Biochemist: The target is a NUDIX hydrolase from Candidatus Woesebacteria.

Target sequence: MDFYDLPKGKALLVSQKALIKKQSRLLVLKNTTDNPQWELPGGLLEMGEDMESGLKREVKEETGIEISVEKLVATWDYWLESFRFKDNKVLDVRVIGLAYFCSKTGGKIKLSHEHSQYKWTTKRELLNLNLALNSKIAIKAYINNKF

Starting nanobody, numbered sequentially like the target: QVQLQESGGGLVQAGGSLRLSCAASGNDFSTNDFGWYRQAPGKERELVASITSGGRTNYADSVKGRFTISRDNAKNTVYLQMNSLKPEDTAVYYCAAIEYVQRGSSSGDGRESIYWGQGTQVTVSS

Predicted starting complex, target first:
Amino acid sequence: MDFYDLPKGKALLVSQKALIKKQSRLLVLKNTTDNPQWELPGGLLEMGEDMESGLKREVKEETGIEISVEKLVATWDYWLESFRFKDNKVLDVRVIGLAYFCSKTGGKIKLSHEHSQYKWTTKRELLNLNLALNSKIAIKAYINNKF
Amino acid sequence: QVQLQESGGGLVQAGGSLRLSCAASGNDFSTNDFGWYRQAPGKERELVASITSGGRTNYADSVKGRFTISRDNAKNTVYLQMNSLKPEDTAVYYCAAIEYVQRGSSSGDGRESIYWGQGTQVTVSS
């Protein structure tokens, strides 16, 4: 493989998740898919943004709130075969995940069309939620206290 | 949207074998991952075996060496060959189809969508 070429049919993605704290609770969002799951606020880093600005943008878009991005508390990676992008392109993807502790600094929660519910939940309650894959990994790292 | 129909369950004596089949209908079989899950009374549904769209397999420790998952893309069918069955393998077995889809905005994260079959009972007598 040439150093400058990506493998055909593959992509590298950076996913960022916010562990937004309020006292001893975390903000989780319920998505609006046909098989709804709970997830952390966040999303994919875009090519033109730095990591902090990207995470703030995603949180603002999804929840309407403003945050300070504090400590990186988890990293993970995995492969997904046959990942379907919004333009219906299907690629195998390598995902690099980053989770940060964050604090709310402003705004009031106003969910986008992507989410139907939110809640401030405890570590114990997190174990009982139907969690989306990327958020499940980040939350397990948080619960296990691996800082 | 995929629909899944399991078959091949039943009663078998310990040490015996069964082959479960999962017929999938709908589009996108070749791009889906599939899994076999099981749920015994009073227990959580657990992954038993999975197979990716590319054919890579994974197994729960409790079934390694005894169970084999496979797929036939020409027949849109997933199989679970279960050998050396034990009473603790008794459960309802579910086929699951899994796809990973970008949701939300153009920078939205991927989310798994899981589609379940109705389940088939496997009972292993001692």

Structural biologist: Every structure and effect on binding here is a prediction from a modelled interface, not a measurement.

Biochemist: What does D28K/R103F do to the nanobody?

Structural biologist: Predicted binding is improved, making this the reference. In CDR3, R103 only grazes the target, whereas F103 lies against target T32, T33 and E114. In CDR1, K28 trades a salt bridge with target R84 for like charges side by side. The ring seems the likelier benefit, though the edits come together.

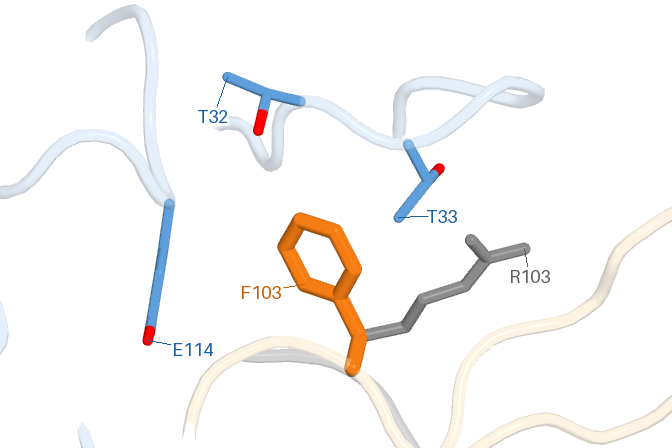
R103F beside target T32, T33 and E114, with the old side chain gray, the new one orange and target residues blue. In every panel, a dashed line is a polar contact in that particular model; the description keeps to bonds found in a majority of the models.

Biochemist: And T52H/S106L?

Structural biologist: The calculation strongly disfavors it and finds no reliable placement. In CDR2, T52 hydrogen-bonds to target E81, while CDR3's S106 just brushes target K86. Either larger replacement could crowd the interface.

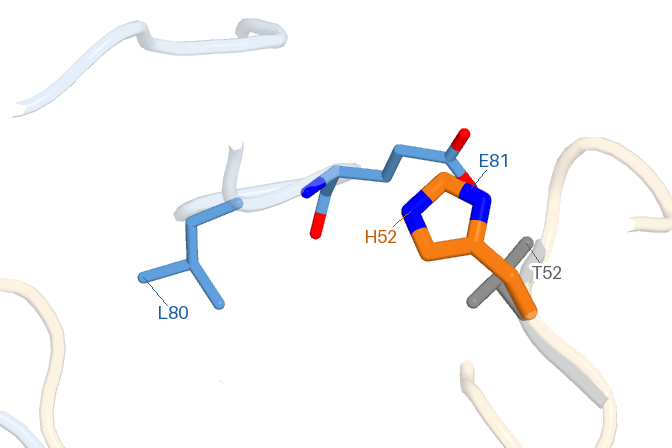
T52H, overlaid on the earlier pose, near target L80 and E81.

Biochemist: What about S53G?

Structural biologist: It is predicted to bind much worse, with its position uncertain. Glycine removes the hydroxyl that bonds to target S82 and may also loosen CDR2.

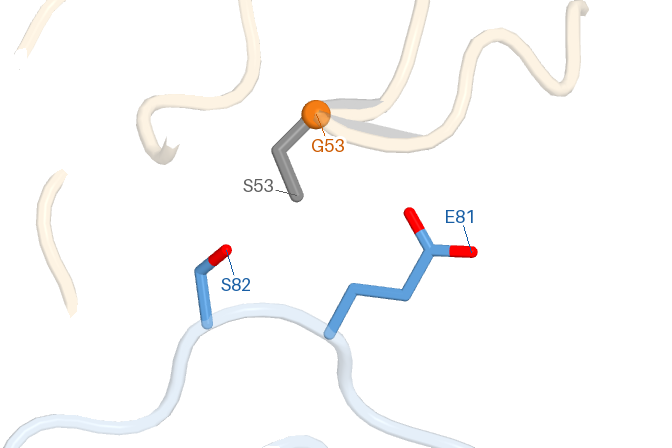
S53G, overlaid on the earlier pose, near target E81 and S82.

Biochemist: How does G110P fare?

Structural biologist: The calculation favors it, and it becomes the reference. Glycine scarcely reaches target F83, but proline nestles against both L80 and F83. Its ring probably covers this hydrophobic patch while stiffening CDR3.

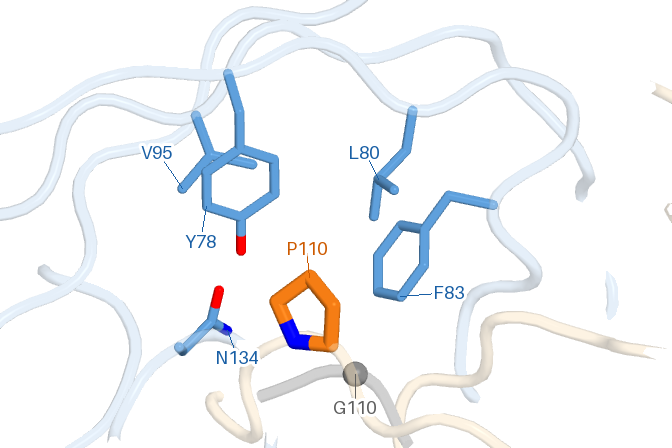
G110P among target Y78, L80, F83, V95 and N134.

Biochemist: And G108I, in the same loop?

Structural biologist: It is far less likely to bind, by the model, and has no dependable pose. G108 only skims target L44, so a branched side chain may lack room or distort the loop.

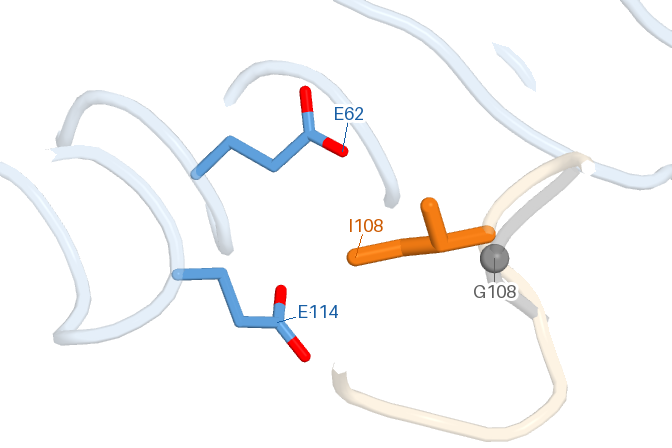
G108I with target E62 and E114.

Biochemist: What happens with V101Y/S113N/I114T?

Structural biologist: Predicted binding is improved, so all three carry forward. N113 gains a hydrogen bond to target N35, while the binder's Y101 and T114 stay peripheral. That bond may help, but no edit is isolated, and binder E99 loses its salt bridge to target R84.

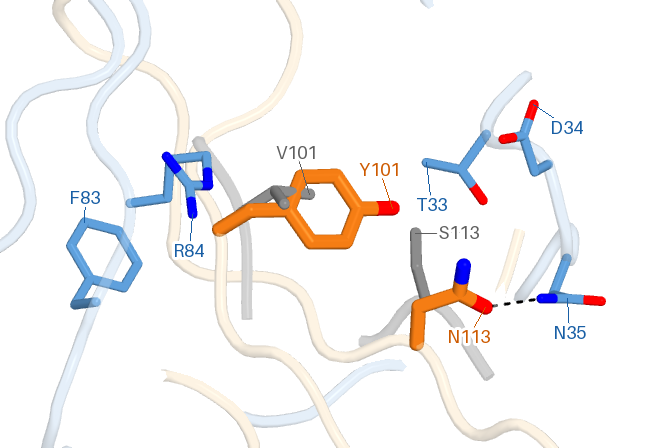
V101Y and S113N near target T33, D34, N35, F83 and R84.

Biochemist: How about T31E/G54H/Y100W?

Structural biologist: This design is predicted to bind better and takes over as the reference. H54 keeps glycine's backbone bond to target E81, and adds packing against E81 and D92 plus a hydrogen bond to D92. W100 covers target L80 and L133 as tyrosine does, and position 31 moves from target S82 to V90. Histidine's polar ring plausibly suits the acidic patch, though the credit is uncertain.

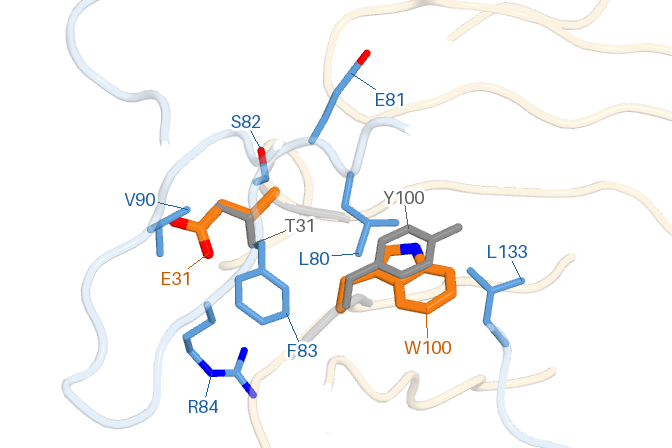
Y100W and T31E with target L80, E81, S82, F83, R84, V90 and L133.

Biochemist: And W100V/Q102F/N113E?

Structural biologist: Predicted binding is sharply reduced, with no trustworthy pose. Valine removes the ring over target L80 and L133, phenylalanine cannot reproduce Q102's hydrogen bond to the target K86 backbone, and glutamate alters the partner of target N35. Any of these could matter.

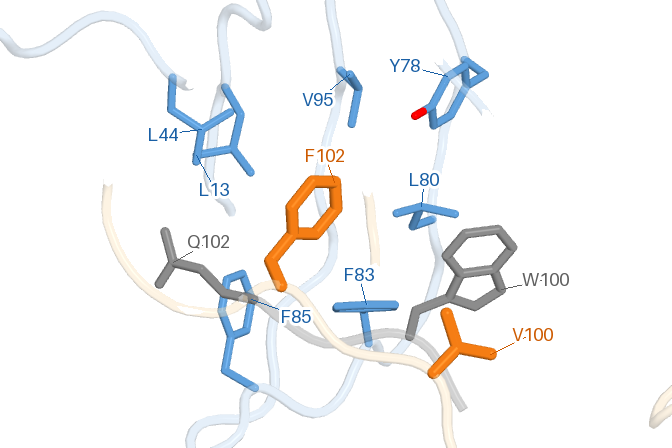
Q102F and W100V with target L13, L44, Y78, L80, F83, F85 and V95.

Biochemist: What about restoring earlier residues with E31T/W100Y/Y101V?

Structural biologist: Predicted binding is essentially unchanged, and the reference stands. T31 touches target S82 and V90 and bonds to R84, Y100 keeps target L80 but loses L133, and V101 remains marginal. This hints that the retained H54 and N113 matter more to the earlier gains.

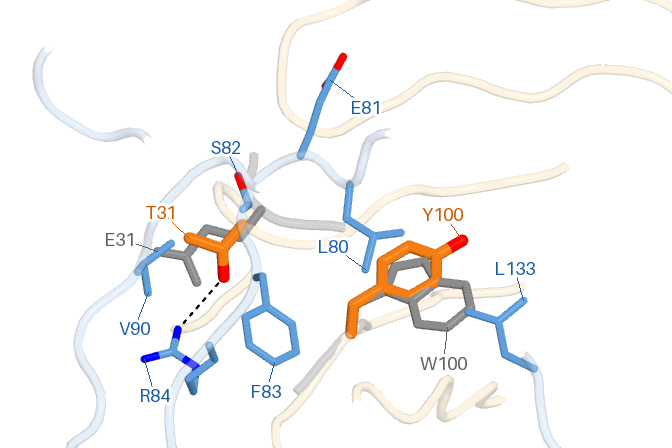
W100Y and E31T with target L80, E81, S82, F83, R84, V90 and L133.

Biochemist: What does Y101T/P110G do?

Structural biologist: The calculation heavily disfavors it and cannot place it reliably. Y101 makes little contact, so losing proline's fit against target L80 and F83 is the more obvious suspect. Yet earlier references manage with G110, so threonine may contribute.

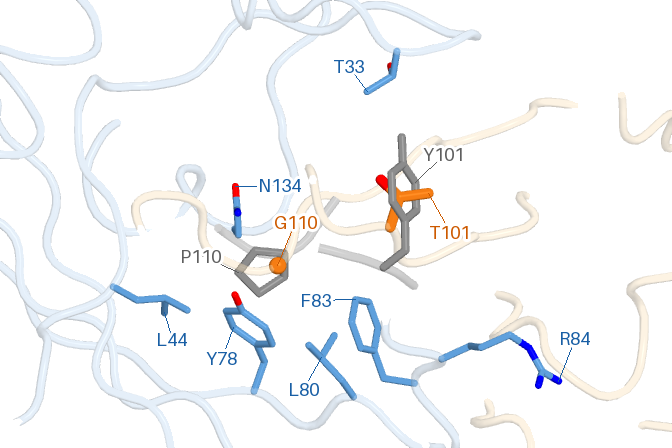
P110G and Y101T with target T33, L44, Y78, L80, F83, R84 and N134.

Biochemist: And G55D/S107E?

Structural biologist: Predicted binding is greatly reduced. S107 hydrogen-bonds to target R57 and E58; glutamate loses those bonds and brings negative charge near target E46, E58 and E61, where repulsion is likely. The binder's D55 makes no consistent contact.

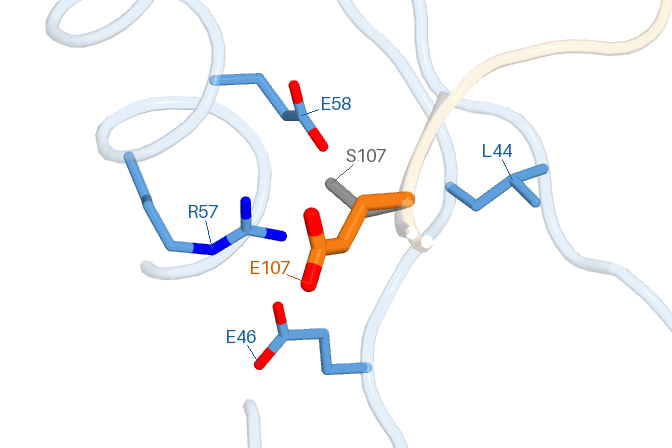
S107E beside target L44, E46, R57 and E58.

Biochemist: How does T52L/Y101F/S107A compare?

Structural biologist: It is predicted to bind far worse. A107 keeps the backbone bond to target L44 but has no hydroxyl for R57 and E58. L52 touches target E81 without hydrogen-bonding, and binder H54 loses its bonds to E81 and D92. F101 gains contact with target T33, apparently too little to offset the lost polar pairings.

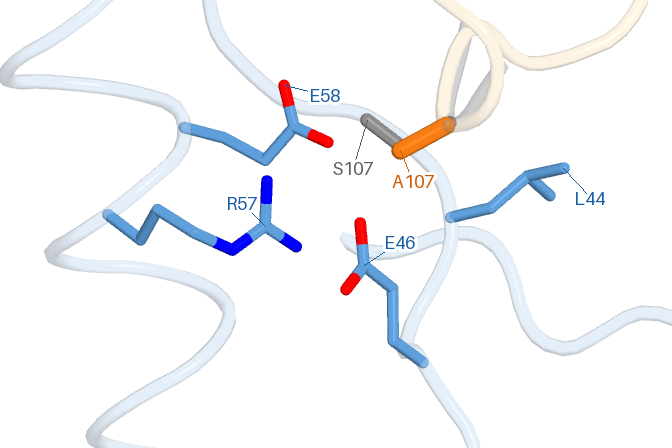
S107A beside target L44, E46, R57 and E58.

Biochemist: What about S30H?

Structural biologist: The calculation shows no real change, so the reference keeps serine. Both residues merely brush target S82 from CDR1, suggesting a tolerant edge position.

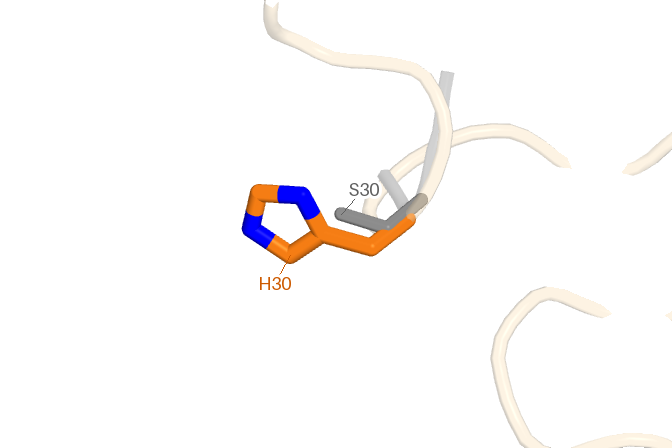
S30H, with no target residue close enough to be drawn.

Biochemist: And F103S?

Structural biologist: By the model, it is much less likely to bind. Serine gives up the ring's packing against target T32, T33 and E114, and the nanobody shifts, loosening CDR1 and CDR2 contacts. The ring probably helps hold the pose.

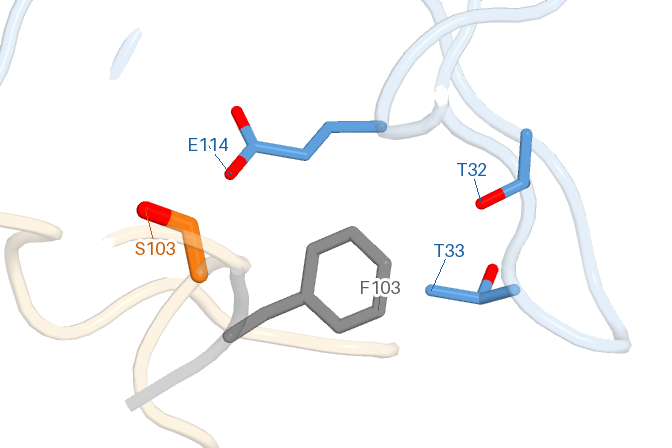
F103S near target T32, T33 and E114.

Biochemist: What happens with S53H?

Structural biologist: Predicted binding is markedly reduced. Histidine rests against target E81 and S82 and bonds to the E81 backbone, but serine's bond to S82 disappears, as does binder F103's packing against target E114. Considering glycine too, this spot seems to need a small hydroxyl side chain.

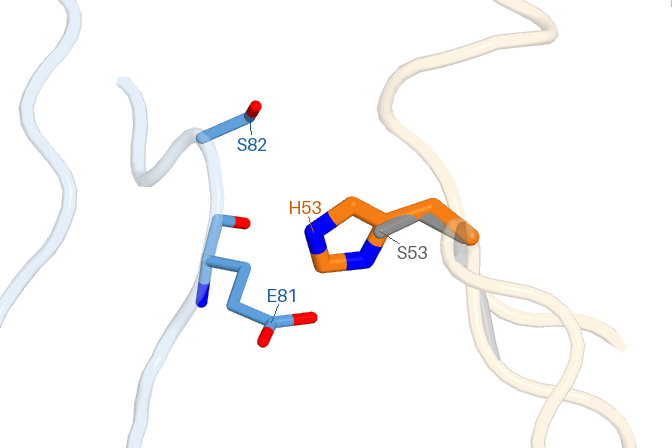
S53H near target E81 and S82, with the old binder overlaid on the new pose.

Biochemist: How about S53G/G55V/D109E?

Structural biologist: It is strongly disfavored by the calculation. E109 keeps the salt bridge to target K17 and reaches L133 through S135, but loses aspartate's bond to S15 and approaches the like-charged E39. Binder G104 and S105 lose their backbone bonds to the target, and V55 finds no steady partner. Since S53G is costly alone, E109's share is unclear.

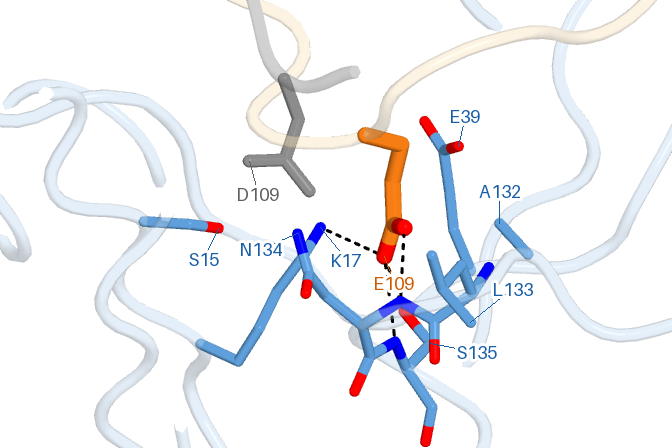
D109E among target S15, K17, E39, A132, L133, N134 and S135.

Biochemist: And Y101V/Q102R/P110G?

Structural biologist: It is predicted to bind much worse, without a credible pose. V101 is tolerated in an earlier design, which points toward losing the proline or replacing Q102. That glutamine fits against target F83 and F85, and arginine would bring positive charge near target K86.

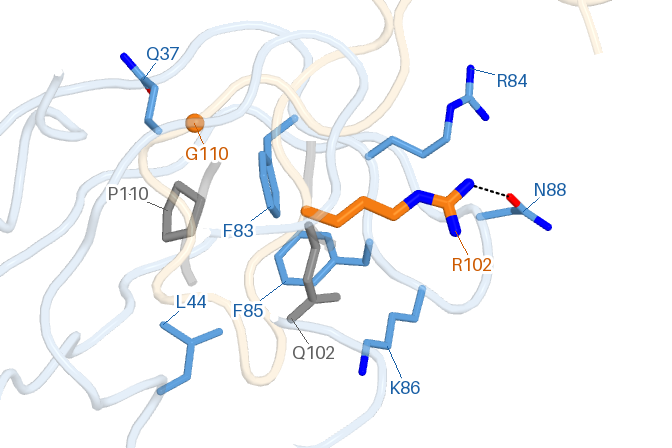
Q102R and P110G with target Q37, L44, F83, R84, F85, K86 and N88.

Biochemist: What does Y101F/E112T/N113Y do?

Structural biologist: Predicted binding is severely reduced, and the placement is unreliable. Tyrosine replaces the amide that bonds to target N35, which may be the cost. Y101 and E112, the latter near target Q37, make only glancing contacts that explain little.

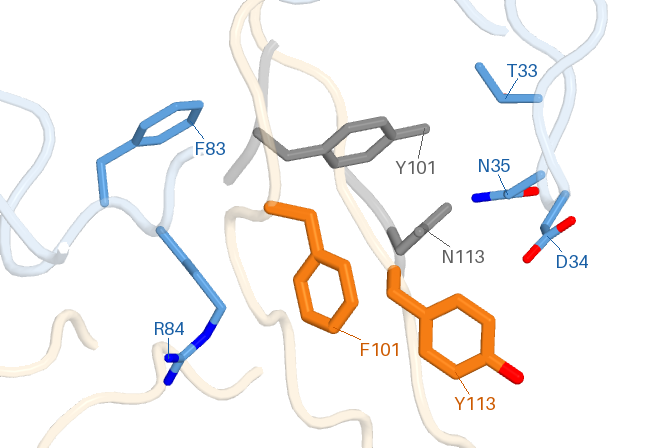
Y101F and N113Y near target T33, D34, N35, F83 and R84.

Biochemist: Which design comes out best overall?

Structural biologist: The one carrying D28K/T31E/G54H/Y100W/V101Y/R103F/G110P/S113N/I114T. It is predicted to bind far better than the start, with a confidently modelled interface.

Final sequence: QVQLQESGGGLVQAGGSLRLSCAASGNKFSENDFGWYRQAPGKERELVASITSHGRTNYADSVKGRFTISRDNAKNTVYLQMNSLKPEDTAVYYCAAIEWYQFGSSSGDPRENTYWGQGTQVTVSS

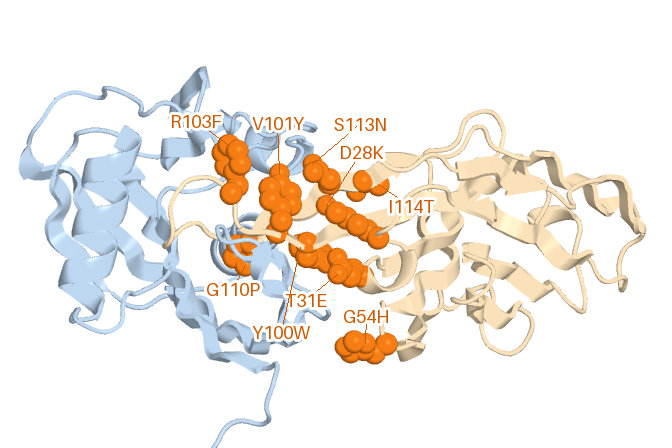
The final complex, with the target pale blue, the binder pale orange and side chains that differ from the start as orange spheres.

Biochemist: What does this target want from a binder?

Structural biologist: The predictions favor a CDR3 with well-placed rings: tryptophan or tyrosine at 100 and proline at 110 over the target's hydrophobic L80 patch, and phenylalanine at 103 against target T32, T33 and E114. Around them, the favored designs pair binder Q102 with the target's R84 and K86 backbone, S107 with R57 and E58, D109 with K17, R111 with E39, and N113 with N35. In CDR2, they keep small hydroxyl residues at 52 and 53, with H54 and R56 facing the acidic patch around target E81.

Binder positions 30 and 31 look more forgiving. The predictions argue against bulk at 53 or 108, glycine at 53 and serine at 103. On evidence from combined edits, they also discourage negative charge at 107, removing the hydroxyls at 52 or 107, and giving up Q102 or P110.